# Substitutions at an antibody Fv interface with a bacterial RelE/ParE family toxin

Target, a type II toxin-antitoxin system RelE/ParE family toxin from Chryseobacterium: MKSAVNMLIEITEKAEQDLEKIDEYLLNRWNNKVLINFYDQLESVLENIASGKIVYQSFENSDYSKVLISKHNTLVYHKSLEKITILRIINNFQSEEKKKL

Starting antibody Fv, with VH and VL each numbered sequentially from 1: VH: QVQLVQSGAEVKKPGASVKVSCKASGYTNFRYVISWVRQAPGQGIEWMGWIDPKSGATNYAQKVQGRVTMTTDRSTSTAYMDLRSLRSDDTAVYYCARDFAPNPDVIPHFLQLRVWGQGTTVTVSS VL: DVVMTQSPLSLPVTLGQPASISCRSSQSLLDSDGLTFLNWFQQRPGQSPRRLIYKASNRASGVPDRFSGSGSGTDFTLKISRVEAEDVGFYYCMQNLQLPLTFGGGTKVEIK

Predicted complex (target, then binder):
């Protein structure tokens, strides 16, 4: 039970909607290279969380955590002993109302 | 601790079928694609195809086209690979692998085979 | 199909010494956006393959920095700067520029 690289990963419906908006934005505004790089960055962050080697910042003094995926996006998640739940993938430059869980 | 858990080993005769399962415990409807690959004894790795569990869309390698069917059961988070009309040269370890990918026309660029199942040995002998 | 050719087929190495594995593709793996669609996998004895390198030179999470990938176009190299006992096994390159995904024939690394 000490290897965290094989933790289960879940995503909320709201975080899935966040990803849909990111997909549309990156494909419409940019190109496939930017979209591929975004998913590579997301995967890297999830692997780092699962490893347990990095302690990330608390989100709004809650039991949830946050970490940058990129300059433009922050992952908000909860980690338990057995799983990571992706709660939001937010745009760092949006209003605080749109960043709420 | 296993992210993808495959069904157990199978021994089959030529002409039979095999159905291998690949379960992701706790897996959600997150955007992923399941690939199936195989590795014959003492040989390299051969890609067989992919399935998108959300849409049910598939793409099969030409070498197995017509003999393979890939399906999913989203209620149990399980993917299946059904290979029919088995021949002795189908003897291999069969793996499922998962990637996160949106559903665009450029799917191969996302297929890095990031997470692998433990493998299922299928032996075809008379 | 893109044909992937690895050499050598067998690579006996001395602990603590460098090792180098070559992979060639039958066509360029560089796309118009400047990405190279070449991956390296390690398969330890009795285990499933695991991803080491993606996009030719990026290490996957948890892969030691003694592993590095380089190359472009059609010629690629995986290097292990100082081989450790745990590095024994098979190594495969794979292209994901186009379907079908195709792998090199593999290189067996063993301690001599």

The structures and the binding effects described here are all computed predictions; none has been measured in an experiment.

Trial 1. The substitutions are VH P102F, in CDR-H3, and VL L35I, in CDR-L1. Together they make the design less likely to bind, by the model, so the starting design remains the baseline. P102F replaces a compact, rigid ring with a large, flat aromatic one, while L35I only moves a branch within a greasy side chain of the same size. The starting design has no reliably modelled placement on the toxin, and neither does this variant. No contact can therefore be compared, and the result cannot be divided between the two changes.

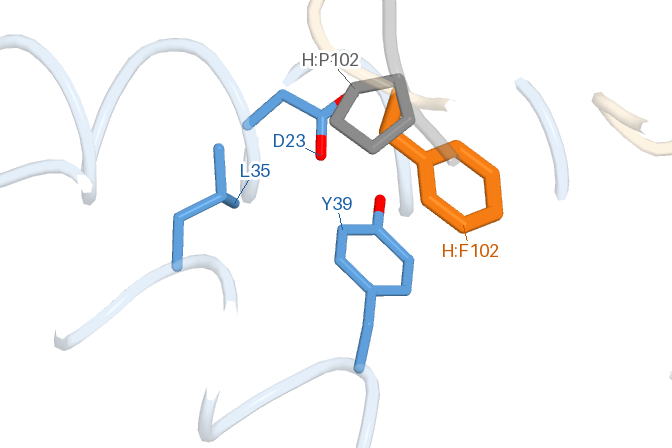
VH P102F in close-up, with the old side chain in gray, the new one in orange and target residues D23, L35 and Y39 in blue. The close-ups each come from a single predicted structure, whose polar contacts are dashed; the discussion ignores those that don't recur across predictions.

Trial 2. VH R31W changes a CDR-H1 residue of the starting design from a long, positively charged side chain to a bulky aromatic one. The substitution is predicted to be damaging, and the baseline is unchanged. The new side chain can no longer pair with an acidic residue, but whether R31 does so in the baseline is unknown, because the model does not settle on a position for either version. The contacts leave this result unexplained.

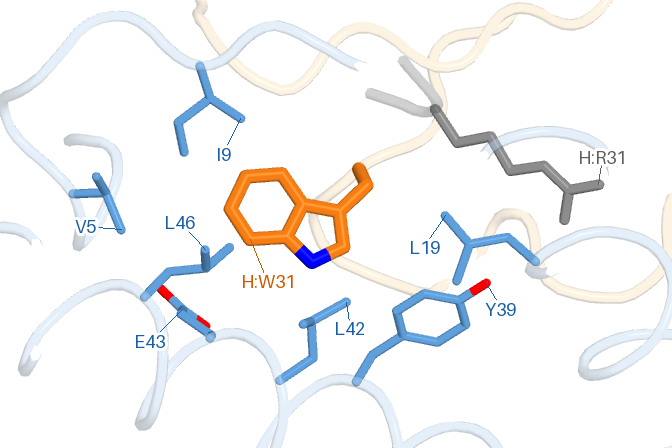
VH R31W in close-up, with target residues V5, I9, L19, Y39, L42, E43 and L46.

Trial 3. VH P102Y, in CDR-H3, is combined with VL S61T, in CDR-L2. The modelled interface deteriorates against the baseline, and neither substitution is kept. Tyrosine brings an aromatic ring with a polar hydroxyl to position 102, while threonine adds just one methyl group to the small, polar serine at 61. Again the placement on the toxin is too uncertain to read contacts from, and the pair alone does not show which member does the harm.

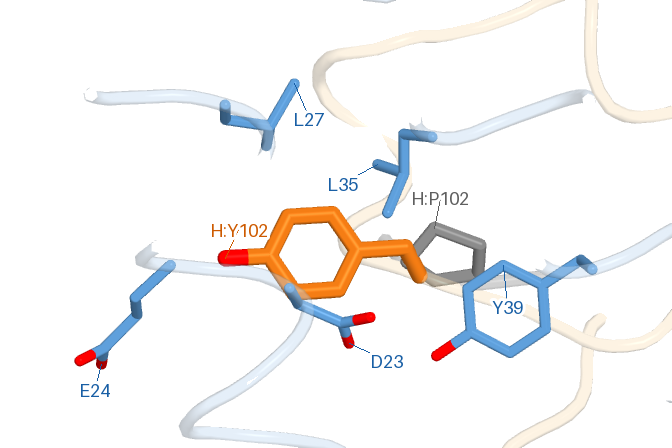
VH P102Y in close-up, with target residues D23, E24, L27, L35 and Y39.

Trial 4. Here VH P102Y stands alone on the starting design, without the light-chain change. By the model it is less likely to bind than the baseline, which stays in place. This isolates the tyrosine: it is unfavorable by itself, so S61T is not needed to account for the previous result, though its own effect remains unknown. With no dependable pose before or after, the reason stays open.

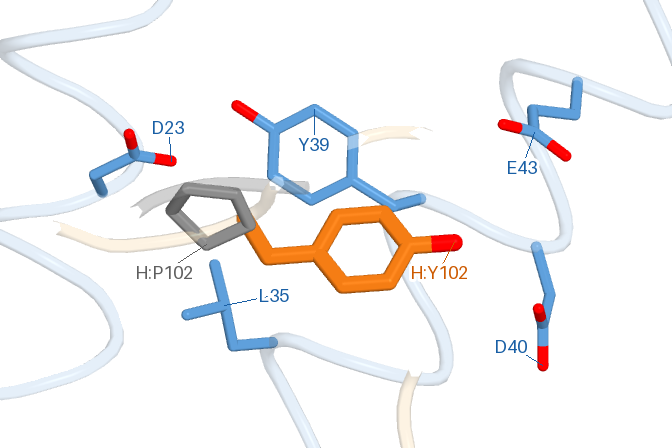
VH P102Y in close-up, with target residues D23, L35, Y39, D40 and E43.

Trial 5. VH H109K, in CDR-H3, exchanges an aromatic ring for a long, flexible, positively charged chain. The substitution is predicted to be advantageous, and the design carrying K109 becomes the new baseline. H109 had no reliably modelled contact, whereas K109 now lies against I36, on a helix of the toxin. A plausible reading is that the long hydrocarbon part of lysine suits this greasy neighbor. The contact is seen only in the new model, so how much it contributes to the gain is uncertain.

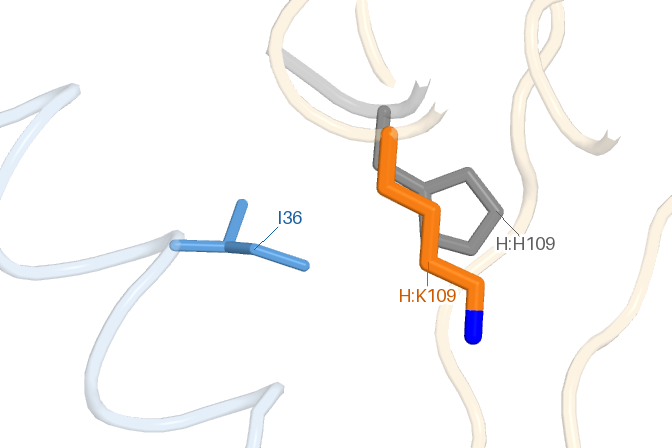
VH H109K in close-up, with target residue I36.

Trial 6. VL D33N, in CDR-L1, keeps the size and shape of the side chain nearly the same but removes its negative charge. The variant is less likely to bind, by the model, and D33 stays in the baseline. In that baseline D33 rests against N31 and K33 of the target; with asparagine, the model no longer places this residue with confidence. Since charge is the main thing that changes, the likely reason is the loss of attraction between the acidic D33 and the basic K33.

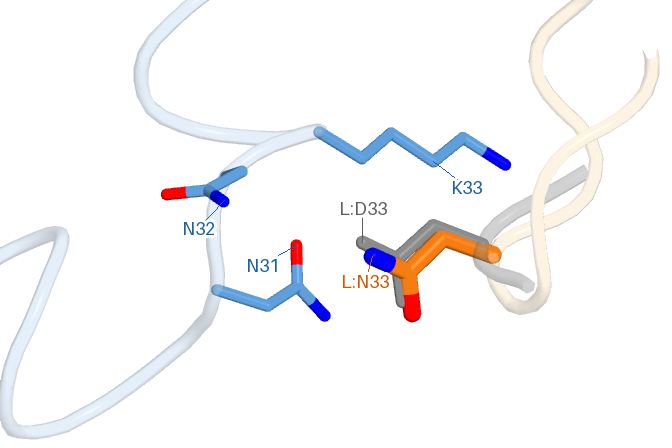
VL D33N in close-up, with target residues N31, N32 and K33.

Trial 7. VH Y27H, in CDR-H1, swaps a large aromatic side chain for a smaller, more polar ring. It is predicted to be tolerated, with binding about level with the baseline, which keeps Y27. The tyrosine packs against I9, on a strand of the toxin; the histidine only grazes I9 and its neighbor E10. The thinner contact has no clear cost, which suggests that Y27 contributes little in this particular pose.

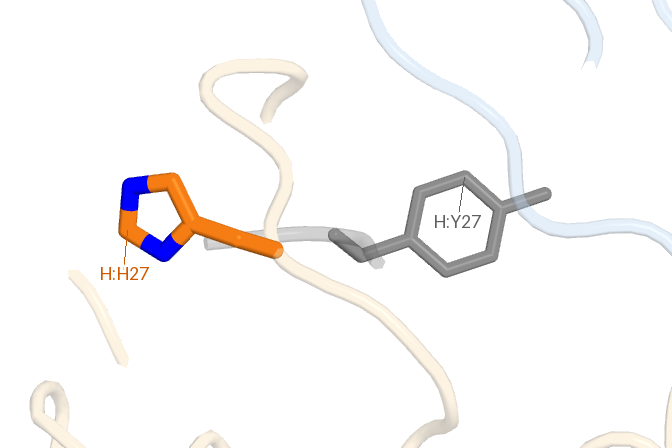
VH Y27H in close-up, with the old binder laid onto the new pose; no target residue is close enough to be drawn.

Trial 8. Two CDR-H1 substitutions are made together, VH G26K and VH N29Y. The modelled interface deteriorates, and the baseline keeps both original residues. Before the change, G26 makes slight contact with L8, I9 and E10, and N29 does the same with I11 and E16. Afterward neither position has a dependable placement. Both side chains grow considerably, so crowding along this strand is possible, but the pair cannot show whether one change or both are responsible.

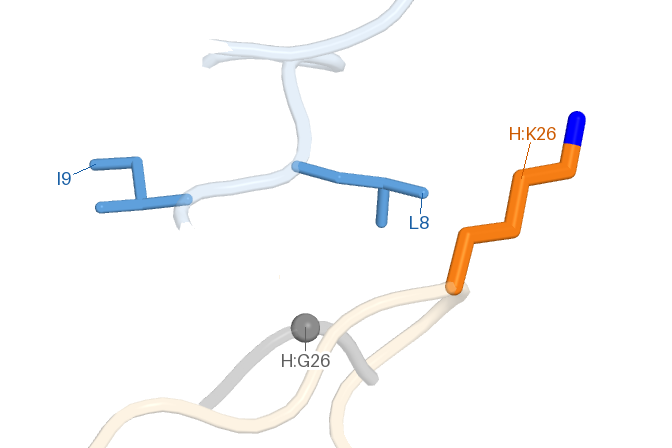
VH G26K in close-up, with the variant laid onto the earlier design's pose and target residues L8 and I9.

Trial 9. VH P102F returns, this time alone and on the baseline that carries K109. The substitution is predicted to be damaging, and P102 is retained. The baseline now shows what the proline does: it packs against L35 and Y39, both on a helix of the toxin. With phenylalanine, that placement is no longer reliable. Phenylalanine is greasy too, so lost hydrophobicity is an unlikely cause. A better inference is that the site suits a compact side chain, which also fits the result for tyrosine here.

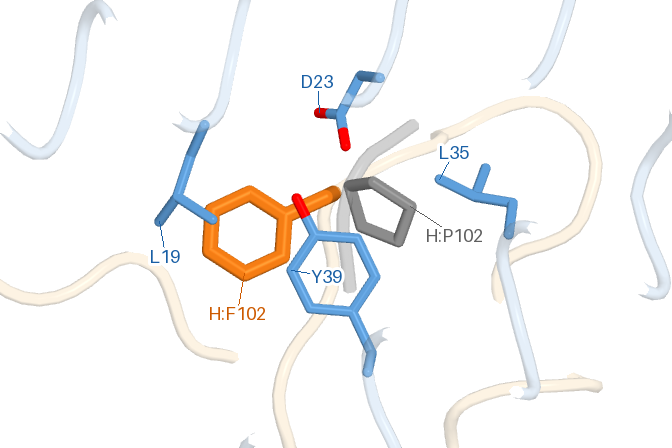
VH P102F in close-up, with target residues L19, D23, L35 and Y39.

Trial 10. VH T28K, in CDR-H1, replaces a short polar side chain with a long, positively charged one. The variant is more likely to bind, by the model, and K28 joins K109 in the new baseline. T28 has no lasting contact with the toxin. K28 packs against E10, and its backbone hydrogen-bonds with the backbones of I9 and I11 on the same strand. Elsewhere, the backbone of VH F100 gains a hydrogen bond to E43. The positive charge of lysine beside the acidic E10 is a likely part of the benefit.

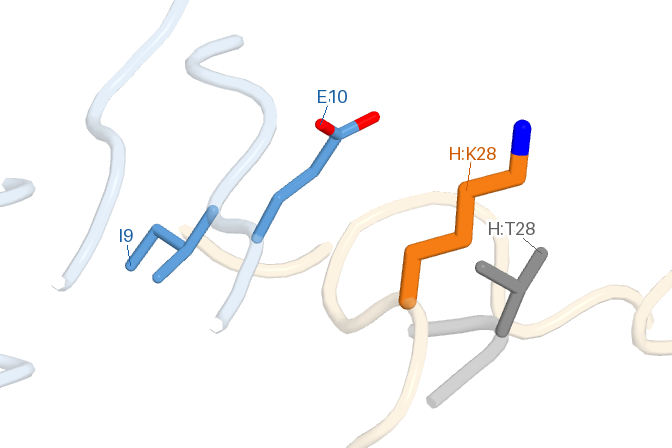
VH T28K in close-up, with target residues I9 and E10.

Trial 11. VH R98Q, in CDR-H3, is paired with VL F37Y, in CDR-L1. Together they are predicted to be damaging, so the baseline stands. R98 forms a salt bridge with E43 on the toxin; Q98, which is uncharged, makes no lasting contact. At VL 37, phenylalanine and tyrosine both pack against I36. A new salt bridge between VH R31 and D23 does not rescue the design. The lost charge pairing at E43 is the most visible candidate for the cause, but F37Y has not been tested apart from it.

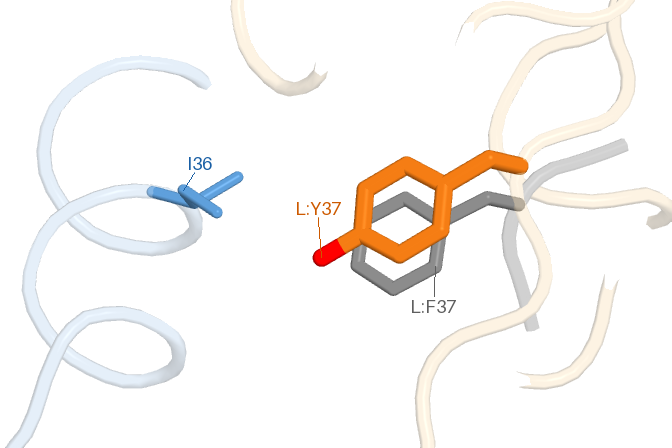
VL F37Y in close-up, with target residue I36.

Trial 12. VL F37Y appears again, now with VH K54F in CDR-H2. This combination also makes the design less likely to bind, by the model, and the baseline is kept. K54 forms a salt bridge with E20 of the toxin, which the uncharged F54 cannot make, and F54 finds no lasting contact in its place. Y37 touches I36 more lightly than F37 did, and the backbone hydrogen bond from VH F100 to E43 disappears. Losing the charge pair at E20 plausibly hurts, although the two substitutions remain entangled.

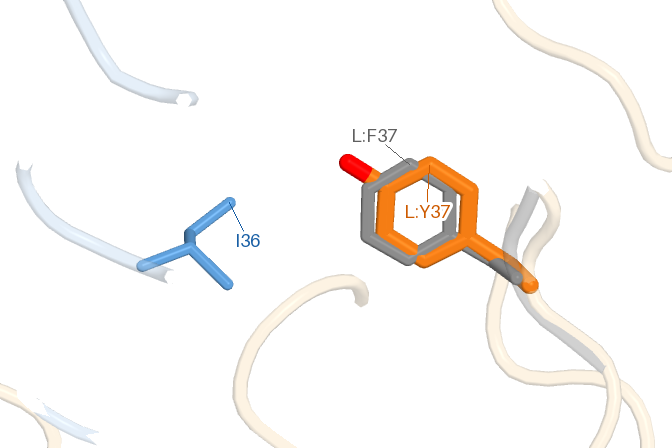
VL F37Y in close-up, with target residue I36.

Trial 13. VH P53L, in CDR-H2, is made together with VH K109Y, in CDR-H3. The modelled interface deteriorates, and neither change enters the baseline. Position 53 has no lasting contact with the toxin as proline or as leucine. Position 109 packs against I36 both as lysine and as tyrosine, so the direct contacts at the two sites explain little. The clearest difference lies elsewhere: VH R98 loses its salt bridge with E43. How the substitutions might bring that about is not evident from the model.

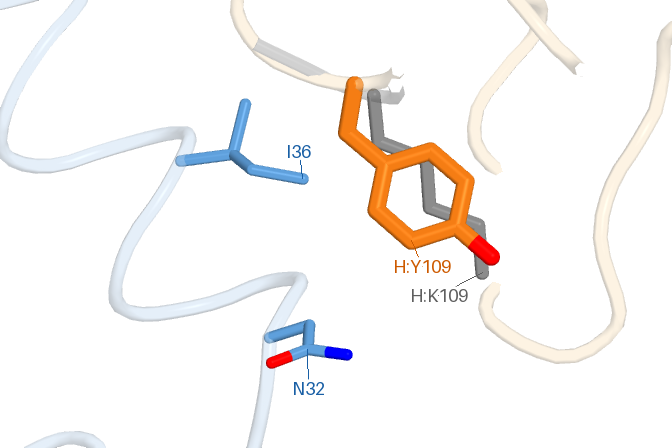
VH K109Y in close-up, with target residues N32 and I36.

Trial 14. Two CDR-H3 substitutions are combined, VH N103P and VH K109E. The pair is predicted to be damaging, and the baseline is unchanged. N103 has no lasting contact, and P103 only brushes L27. E109 still packs against I36 as K109 does, but with its charge reversed. Around them the interface is rearranged. VH I107 reaches N32, while VL D31 and VL F37 engage K33; lost are the VH F100 backbone hydrogen bond to E43, VH F110 packing on Y39 and VL L35 packing on I36. The losses may outweigh the gains, but neither substitution can be singled out.

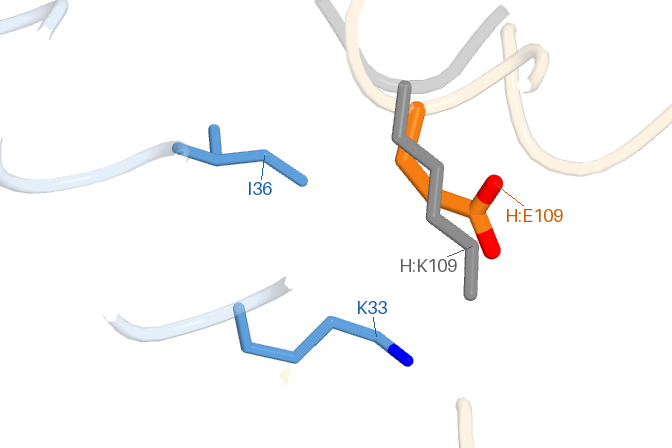
VH K109E in close-up, with target residues K33 and I36.

Trial 15. VH G26L and VH R31K are introduced together in CDR-H1. The modelled interface improves, and both substitutions enter the new baseline alongside K28 and K109. G26 shares a backbone-to-backbone hydrogen bond with I9; L26 instead packs its side chain against I9. K31 keeps the positive charge of arginine and lightly touches D23, where R31 had no lasting contact. Nearby, VH V2 packs on M7, the side chain of VH S25 hydrogen-bonds to the backbone of I9, and VH Y27 packs on I11. Against this, VH F110 loses Y39 and VH R114 loses its salt bridge with E43. Greasy contact between L26 and I9 is a reasonable explanation, but the share due to R31K is unknown.

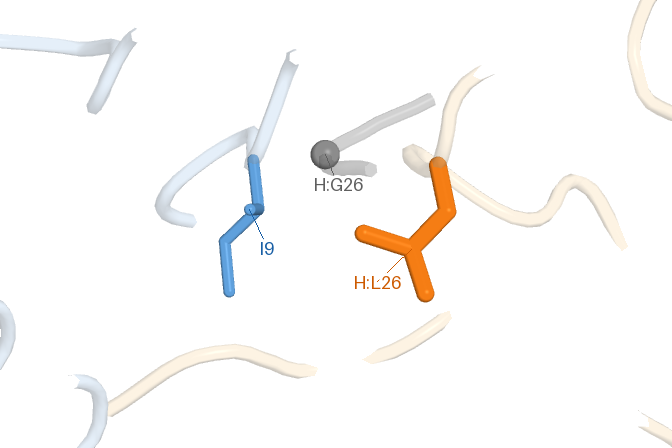
VH G26L in close-up, with the old binder laid onto the new pose and target residue I9.

Trial 16. VL Y54S, at a framework position, cuts a large aromatic side chain down to a small polar one. The substitution is predicted to be tolerated: binding is about the same as for the baseline, which retains Y54. Tyrosine packs against D40, while serine hardly reaches it. VL S61 gains packing on S44, but the VH S25 hydrogen bond to I9, VH V106 packing on N32 and the VL D33 backbone hydrogen bond to K33 are all lost. The contacts alone would suggest a cost, so they do not explain the near-level result.

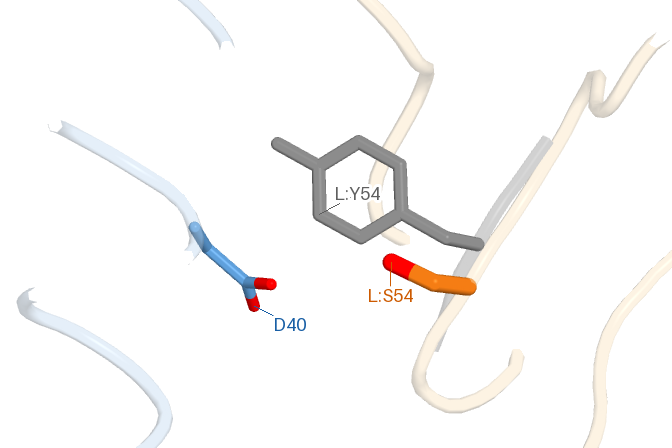
VL Y54S in close-up, with target residue D40.

Trial 17. VH F100S, in CDR-H3, is combined with VL S61K, in CDR-L2. The design becomes less likely to bind, by the model, and the baseline keeps F100 and S61. F100 packs against Y39 and E43; S100 still touches both and adds a hydrogen bond to E43, but it has no aromatic ring to offer Y39. S61 packs on E47, hydrogen-bonds to it through its backbone and also hydrogen-bonds to N48, whereas K61 engages only N48. New salt bridges from VH K31 to D23 and VH K54 to E16 accompany the loss of the V2, S25 and Y27 contacts along the M7 to I11 stretch. Less greasy surface at position 100 may contribute, but the two effects are not separated.

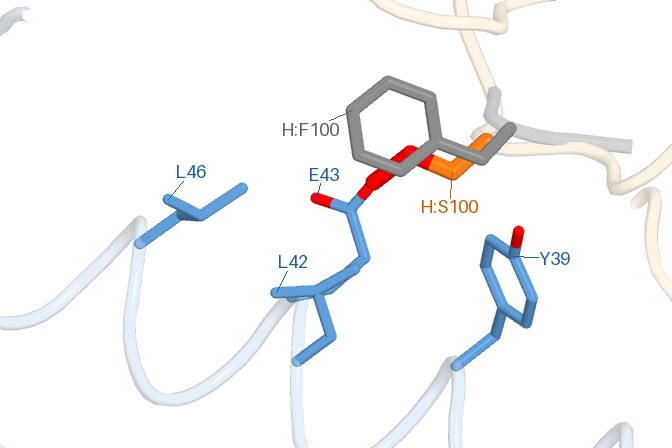
VH F100S in close-up, with target residues Y39, L42, E43 and L46.

The overall best is the design from trial 15, which carries VH G26L/T28K/R31K/H109K and an unchanged VL. It is predicted to bind far better than the starting design, and its modelled interface is held with moderate confidence.

Final design, VH and VL: VH: QVQLVQSGAEVKKPGASVKVSCKASLYKNFKYVISWVRQAPGQGIEWMGWIDPKSGATNYAQKVQGRVTMTTDRSTSTAYMDLRSLRSDDTAVYYCARDFAPNPDVIPKFLQLRVWGQGTTVTVSS VL: DVVMTQSPLSLPVTLGQPASISCRSSQSLLDSDGLTFLNWFQQRPGQSPRRLIYKASNRASGVPDRFSGSGSGTDFTLKISRVEAEDVGFYYCMQNLQLPLTFGGGTKVEIK

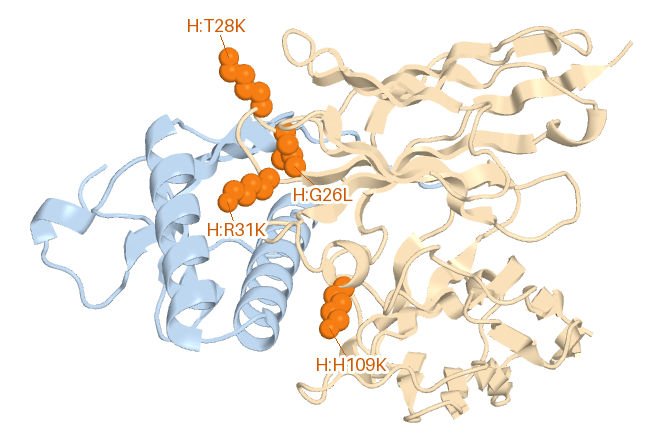
The whole final complex, with the target in pale blue, the binder in pale orange and the side chains that differ from the start as orange spheres.

What this target wants from a binder, as far as the predictions show, is a mix of greasy packing and well-placed charge. Along the toxin's strand from L8 to I11, they favor a CDR-H1 with lysine at VH 28, near E10, and leucine at VH 26, against I9, though the leucine was tested only together with R31K. Lysine at VH 26 did poorly, but in company with N29Y. VH 27 accepts histidine as well as tyrosine, at least in the earlier pose where it was tried.

Against the helix carrying L35, I36, Y39 and E43, the predictions favor a compact proline at VH 102; both larger aromatic residues fail there, even when tested alone. Lysine at VH 109 is preferred to the original histidine. Tyrosine and glutamate do worse in combinations, even though both still reach I36, so contact with that residue is not enough by itself. An aromatic residue at VH 100, beside Y39, also looks worth keeping, with the doubt that comes from a paired test.

Charge needs the right sign in the right place. The negative charge of VL D33, near K33, is the best supported, since removing it alone is unfavorable. Positive residues at VH 98, facing E43, and at VH 54, facing acidic residues on the toxin, are probably worth preserving, though each was replaced only alongside VL F37Y. VL F37 itself is best left alone until it is tested separately, while VL Y54 appears replaceable. Above all, the predictions advise against neutralizing charges that have an opposite partner, and against putting bulk where a compact side chain already fits.